The target is a response regulatory domain-containing protein from Streptosporangiaceae.

Target sequence: MALRCLIVDDNDHFLEVARGLLEREGIAVVGVASTKADALRLAEECRPDVTLIDIGLGEECGFDLARRLARVGYTERSSVILISAYAERDFADMIAASPAVAFLPKPDISGKAIREILGVAGTESVSVGEISPDPGRVVSEDGPRSPL

Starting minibinder sequence: MRIDRILFVFIAKRTEGVVPVRVLMRLRGRLRVLRFAVYPEEGRVVPEGSPEDRALFYELYPQFLDVIRVAYLAYRRDEPLHIVNLPEYLRRQ

Predicted starting complex, target first:
């Protein structure tokens, strides 16, 4: 069954590109929003499986939106992934303290990346039943290979 | 230099008398994070990060005074704080 995604970002061009990318990869983009208010409304109306939220949302902030979704219990049934054009290092402590399950740099957004974060199989099929209970490990690959 | 807007303040749970603080802000149209540690028992504030980050902290320091006061509050409560609208938060205190 296709994942249902809501994308929240105040950049219309990014929204258009991201929607096209994710839909080609079998993720249903059930809504896009440019403001916190629209995102809250669409989250309730569309009930997405995953919500991508840009940290910088005009004069608002994606951390606030994520916390508001969590406060109303939405994150129990829908995962939040924070996204940004900026590197994760700039926000690491804030991301870790947020209700988001992961962070993705915008260039790394893909159906594969989202499925890996959520611990689900590809567009269809595969699921042979061994689900990892560790759903949100963000991959980190800076630094040299094993030094020891 | 004037901060366009403070978008989010994260005040971490205290550890060994130290309160880590992160401020997400818009500065000259760009998203920026500054980091500092508050030492309530010593009355000290210490910026973190690169030399450029620390210099910027001192340039902006007067605009963080309310954040620092909230860090003292978080210290007394021994819990983290997540503030999305600093003026509104302060008004309710």
């Amino acid at each position: 069954m296709a994942l249902r995604c809501l994308i929240v970002d105040d950049n219309d061009h990014f929204l258009e590109v991201a929607r096209g990318l994710l839909e080609r990869e079998g993720i249903a983009v059930v809504g896009v929003a440019s403001t916190k208010a629209d995102a809250l409304r669409l989250a309730e109306e569309c009930r997405p499986d995953v919500t991508l939220i840009d940290i910088g949302l005009g004069e608002e902030c994606g951390f606030d939106l994520a916390r508001r979704l969590a406060r109303v219990g939405y994150t129990e049934r829908s995962s939040v992934i924070l996204i940004s054009a900026y590197a994760e290092r700039d926000f690491a402590d804030m991301i870790a303290a947020s209700p988001a399950v992961a962070f993705l740099p915008k260039p790394d957004i893909s159906g594969k990346a989202i499925r890996e974060i959520l611990g689900v199989a590809g567009t269809e099929s595969v699921s042979v039943g061994e689900i990892s209970p560790d759903p949100g490990r963000v991959v980190s690959e800076d630094g040299p290979r094993s030094p020891l | 230099m004037r901060i366009d807007r403070i978008l989010f303040v994260f005040i971490a749970k205290r550890t060994e008398g130290v309160v880590p603080v992160r401020v997400l802000m818009r500065l000259r149209g760009r998203l920026r994070v500054l980091r500092f540690a508050v030492y309530p028992e010593e009355g000290r504030v210490v910026p973190e990060g690169s030399p450029e980050d620390r210099a910027l902290f001192y340039e902006l320091y007067p605009q963080f005074l309310d954040v620092i006061r909230v860090a003292y509050l978080a210290y007394r409560r021994d819990e983290p704080l997540h503030i999305v609208n600093l003026p509104e938060y302060l008004r309710r205190q």

All structures and binding effects described here are computed estimates that await experimental testing.

Relative to the starting design, tyrosine in place of Phe10 is predicted to make a better binder. Both rings lie against target Asp93, Met94 and Ala97, so the contacts alone do not explain the gain. The added hydroxyl may suit a partly polar site beside an aspartate. This candidate becomes the reference, the design on which further edits are made.

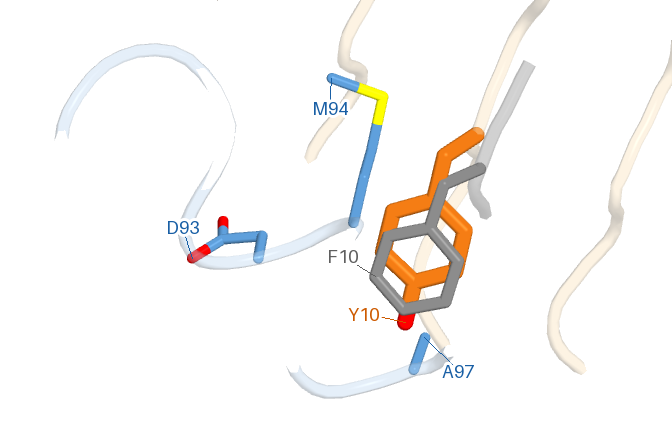
Tyrosine in place of Phe10, with the old side chain gray, the new one orange, and target Asp93, Met94 and Ala97 blue. Dashes in these pictures mark polar contacts in a single prediction; the description keeps to bonds found in a majority of the models.

The candidate with tyrosine in place of Leu24 and lysine in place of Val84 is expected to bind far less strongly. In the reference, Leu24 sits in the second strand against target Ile55, Phe63 and Phe91, while loop residue Val84 meets target Asp64. The edited binder cannot be placed reliably on the target. Crowding of the hydrophobic patch is plausible, but this pair does not separate the two effects. Neither edit is kept.

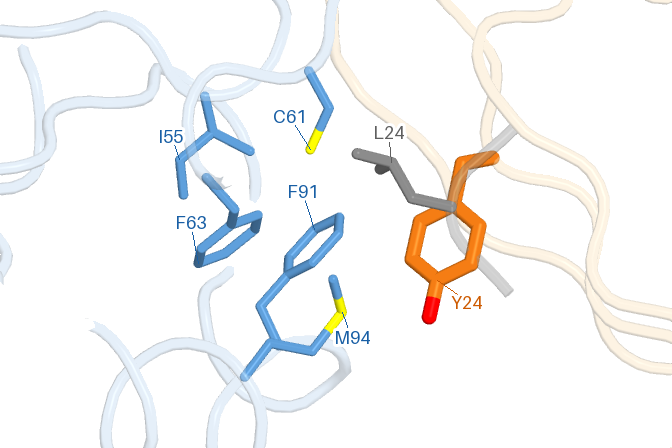
Tyrosine in place of Leu24, with target Ile55, Cys61, Phe63, Phe91 and Met94.

With tryptophan in place of Arg30, modelled binding strength seems about level with the reference. The arginine, in the third strand, only grazes target Tyr86, and the indole does no more. A large aromatic surface probably offers little unless it can be buried. Arg30 stays.

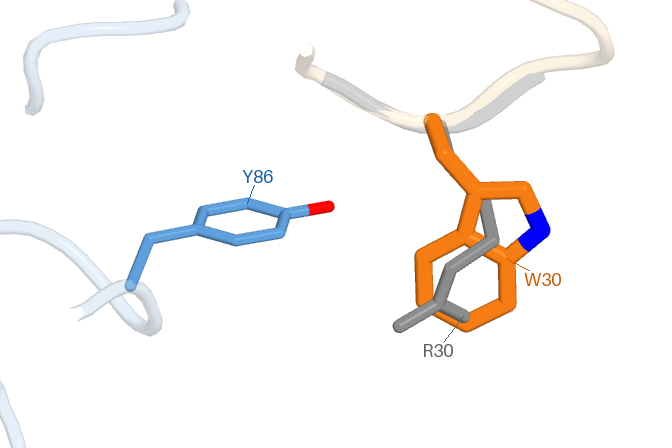
Tryptophan in place of Arg30, with target Tyr86.

Compared with the reference, lysine in place of Arg35 gives a better predicted binder. This third-strand arginine makes glancing contact with target Arg89, whereas lysine brushes both Arg89 and Asp90. A smaller cationic group may sit more comfortably between the target's like and opposite charges, although such light contacts make that a tentative reading. Lys35 is carried forward.

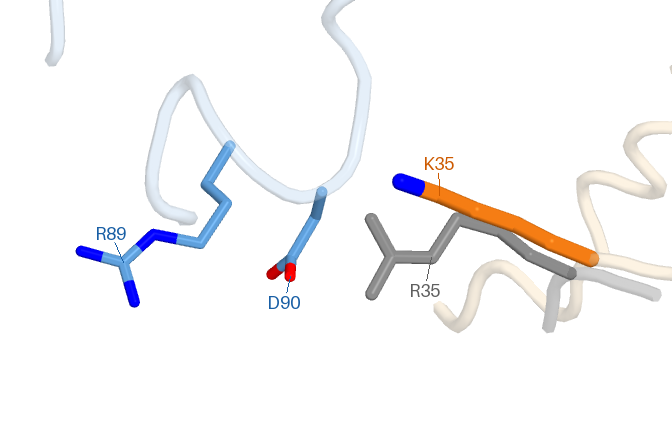
Lysine in place of Arg35, with target Arg89 and Asp90.

The candidate with isoleucine in place of Val33 is predicted to bind much less strongly. From the third strand, valine rests against target Asp90, Phe91 and Met94. Isoleucine keeps the aspartate and phenylalanine but loses Met94. Both side chains are hydrophobic and beta-branched, so the likely problem is shape: even one extra carbon may disturb a close fit against the target helix. Valine is retained.

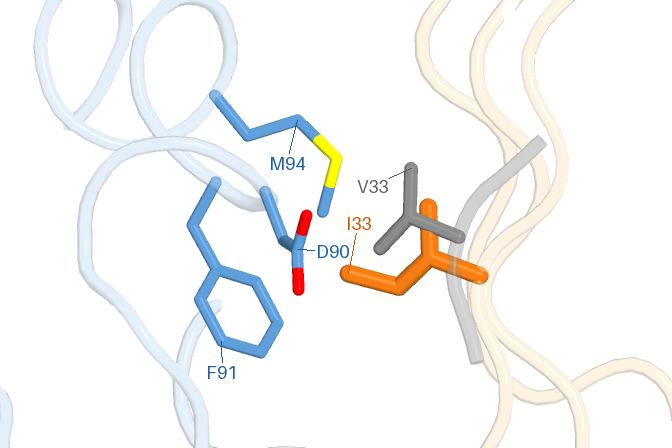
Isoleucine in place of Val33, with target Asp90, Phe91 and Met94.

With aspartate in place of Lys35 and glutamate in place of His82, computed binding strength is far lower than for the reference. Lys35 lies near target Arg89 and Asp90, and His82, in the fifth strand, leans on target Arg67. No dependable bound arrangement emerges for the candidate. Added negative charge may be unwelcome on this acid-rich surface despite the nearby arginines, but neither edit can be blamed individually. Both are dropped.

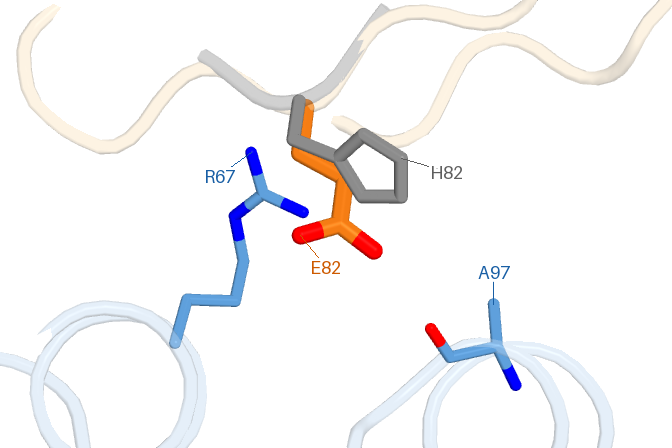
Glutamate in place of His82, with the candidate laid onto the reference pose beside target Arg67 and Ala97.

Relative to the reference, phenylalanine in place of Arg30 yields a roughly equivalent binder in the predictions. Like arginine and tryptophan, it only skims target Tyr86. The similar result with another aromatic residue suggests that this position lies at the margin of the interface. The reference is unchanged.

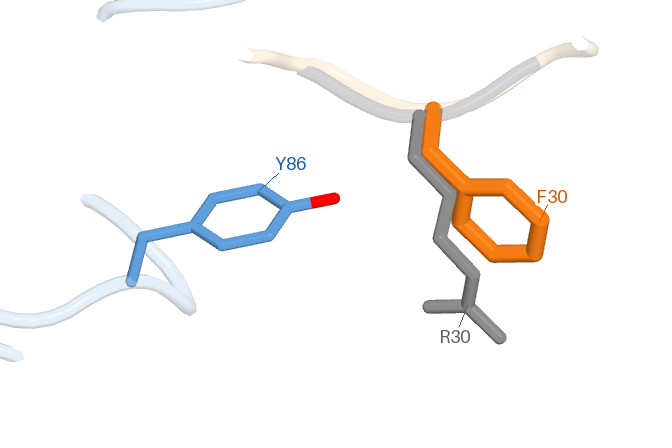
Phenylalanine in place of Arg30, with target Tyr86.

The candidate with alanine in place of Leu31 is expected to bind far more weakly. Leu31, in the third strand, fits against target Gly56, Tyr86 and Phe91, and also forms a backbone hydrogen bond with Tyr86. With alanine, the binder's position on the target becomes uncertain. Alanine has the same backbone groups, so the loss probably reflects the missing hydrophobic bulk, which may also hold the strand in place for that bond. Leu31 stays.

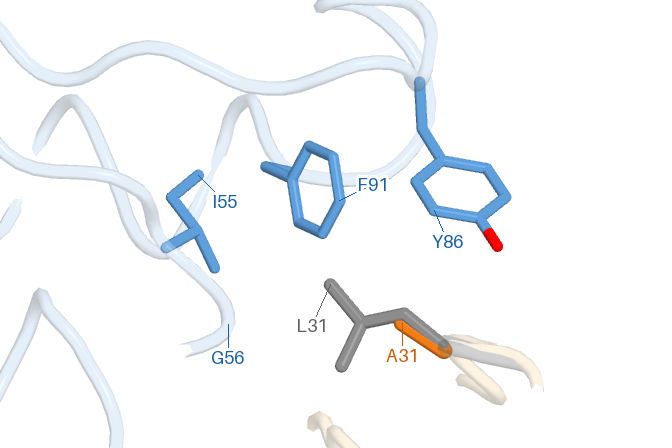
Alanine in place of Leu31, with the candidate laid onto the reference pose beside target Ile55, Gly56, Tyr86 and Phe91.

With arginine in place of Val84, predicted binding strength is lower than for the reference. The loop still touches target Asp64, but the new positive charge comes close to target Lys36. Elsewhere, binder Phe8 gains contact with target Asp64 and binder Leu24 with target Cys61, while binder Val33 loses target Met94. Charge repulsion and the shifted packing may together outweigh any attraction to the aspartate. The edit is set aside.

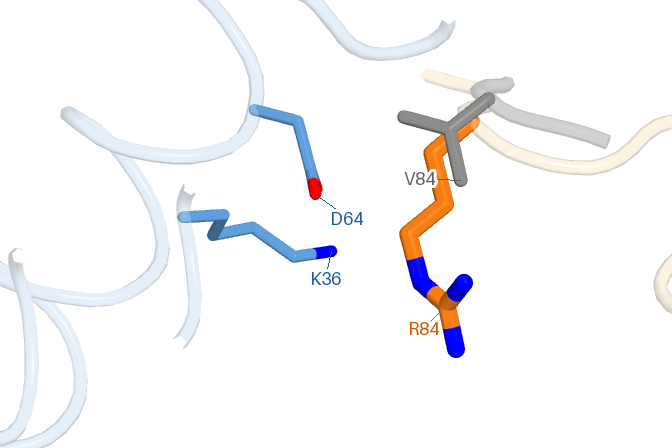
Arginine in place of Val84, with target Lys36 and Asp64.

Against the reference, lysine in place of Arg30 is modelled as giving about an equally good binder. Contact with target Tyr86 remains faint. Keeping the positive charge has much the same outcome as exchanging it for a ring, which suggests that neither property matters much here. Arg30 remains.

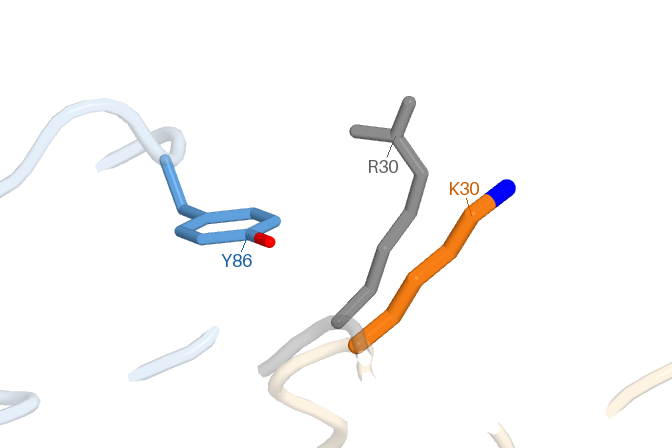
Lysine in place of Arg30, with target Tyr86.

The candidate with threonine in place of Arg22 is computed to bind much less strongly. Arginine reaches from the second strand to lie along target Asp93 and Met94, forming a salt bridge with the aspartate. Threonine retains only Met94, and binder Leu31 also loses its contact with target Phe91. The short, neutral side chain cannot replace the ion pair, whose loss may loosen the packing farther along the sheet. Arg22 is kept.

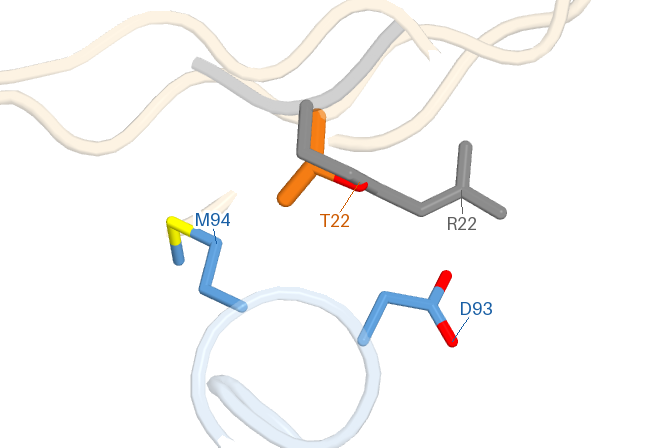
Threonine in place of Arg22, with target Asp93 and Met94.

With isoleucine in place of Leu7 and glutamine in place of His82, predicted binding strength falls far below that of the reference. Leu7, in the first strand, normally contacts target Glu59, and His82 contacts target Arg67. The candidate has no trustworthy bound structure, so its contacts offer no explanation, and either edit or both could be responsible. Neither is carried forward.

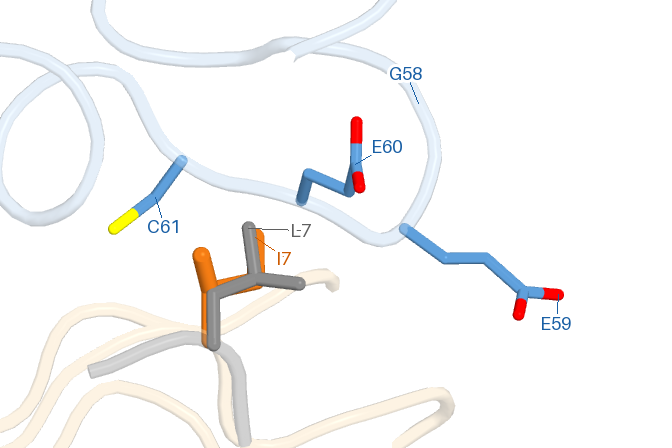
Isoleucine in place of Leu7, with the candidate laid onto the reference pose beside target Gly58, Glu59, Glu60 and Cys61.

Relative to the reference, tyrosine in place of Phe8 is predicted to make a better binder. Either ring projects from the first strand onto target Cys61, Phe63 and Met94, so no new contact accounts for the improvement. One possibility is that tyrosine preserves the hydrophobic packing while presenting a more suitable tip to the polar rim of the patch. Tyr8 joins the reference.

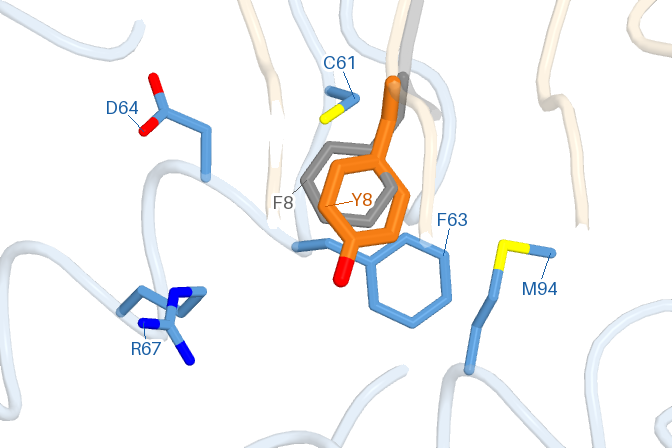
Tyrosine in place of Phe8, with target Cys61, Phe63, Asp64, Arg67 and Met94.

The candidate with tyrosine in place of Leu24, this time as the only edit, is expected to bind far less strongly. Leucine nestles among target Ile55, Phe63 and Phe91, whereas the tyrosine version finds no convincing placement. A long, rigid ring with a hydroxyl probably fits poorly in this nonpolar site. The edit could therefore have been enough to cause the earlier loss, when it accompanied lysine at binder position 84. Leu24 stays.

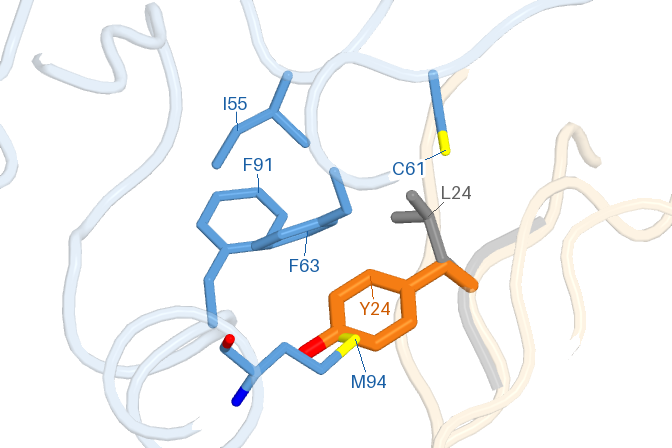
Tyrosine in place of Leu24, with the candidate laid onto the reference pose beside target Ile55, Cys61, Phe63, Phe91 and Met94.

With tryptophan in place of Arg26, computed binding strength seems roughly level with the reference. Both second-strand residues form a hydrogen bond to the backbone of target Gly58. Tryptophan adds packing against target Gly56, but the salt bridge between binder Arg5 and target Glu59 disappears. The gain and loss may offset each other, and Arg26 is retained.

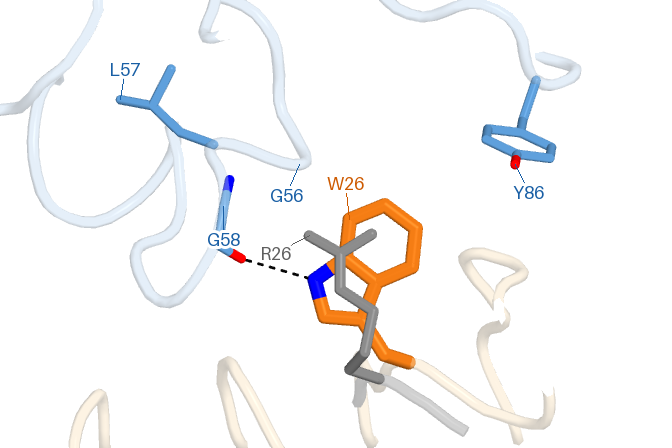
Tryptophan in place of Arg26, with target Gly56, Leu57, Gly58 and Tyr86.

Compared with the reference, glycine in place of Glu16 together with alanine in place of Val84 gives a better predicted binder. Binder position 16 lies in a loop and makes no lasting target contact in either form, while Ala84 keeps valine's contact with target Asp64. Binder Tyr8 now also reaches Asp64, and binder Leu24 reaches target Cys61. Alanine may let the sheet settle closer, and glycine may relax its loop or help by removing a negative charge, but their contributions cannot be separated. Both enter the reference.

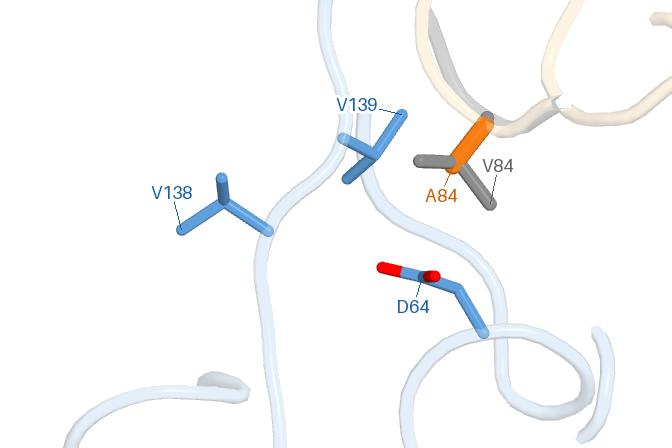
Alanine in place of Val84, with the old binder laid onto the new pose beside target Asp64, Val138 and Val139.

The candidate with glutamate in place of Ala84 is predicted to bind less strongly. Glutamate still touches target Asp64 but brings a like charge close to it, and binder His82 loses its hydrogen bond to target Arg67. Repulsion between the carboxylates plausibly disturbs this corner of the interface. Since arginine also fares worse here, the site seems ill suited to long side chains of either charge. Ala84 stays.

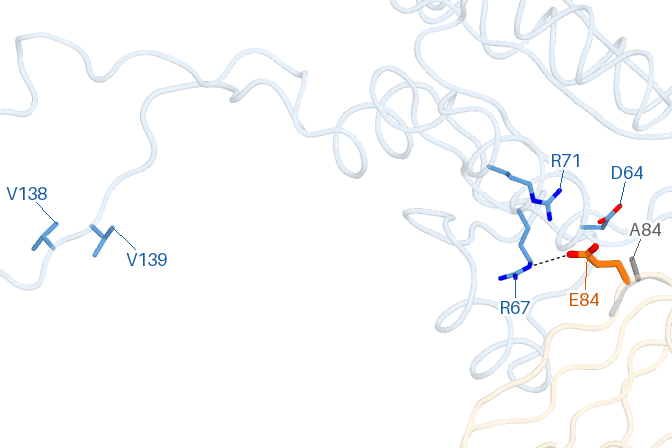
Glutamate in place of Ala84, with target Asp64, Arg67, Arg71, Val138 and Val139.

The best design overall carries tyrosine in place of both Phe8 and Phe10, glycine in place of Glu16, lysine in place of Arg35 and alanine in place of Val84. It is predicted to bind far better than the starting design, and its interface is modelled with confidence.

Final minibinder sequence: MRIDRILYVYIAKRTGGVVPVRVLMRLRGRLRVLKFAVYPEEGRVVPEGSPEDRALFYELYPQFLDVIRVAYLAYRRDEPLHIANLPEYLRRQ

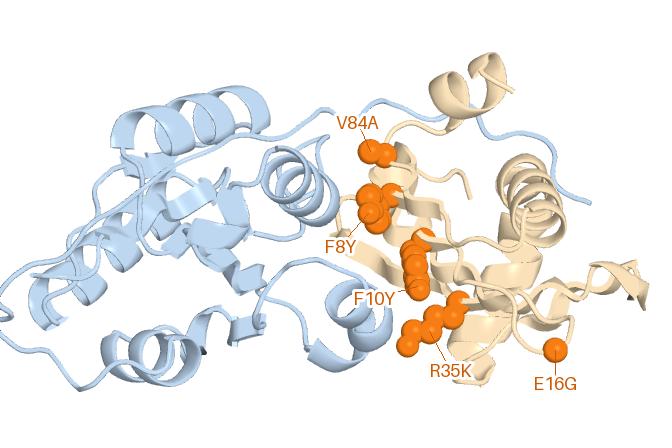
The whole final complex, with the target pale blue, the binder pale orange, and the side chains that differ from the start as orange spheres.

For this target, the predictions favor a sheet that lays closely fitted hydrophobic side chains over target Ile55, Phe63, Phe91 and Met94. Binder Leu24, Leu31 and Val33 carry this core, and their size appears critical: tyrosine at 24, alanine at 31 and even isoleucine at 33 each bring a large predicted loss. At binder positions 8 and 10, tyrosine is preferred to phenylalanine.

Around the core, the predictions favor a long, positive side chain at binder position 22, where arginine pairs with target Asp93, and lysine over arginine at binder position 35. The best design also retains binder Arg5 and Leu7 against target Glu59, and binder His82 against target Arg67. Both candidates that replace His82 fare much worse, though each contains another edit.

Binder position 84 appears best kept small and uncharged, since a positive side chain approaches target Lys36 and a negative one target Asp64; alanine's advantage over valine is seen only alongside binder Gly16. Binder position 30 accepts aromatic or basic residues, and position 26 accepts tryptophan, without predicted gain. The changes to avoid are resizing the core, removing the salt bridge to target Asp93 and placing acidic side chains beside the target's own carboxylates.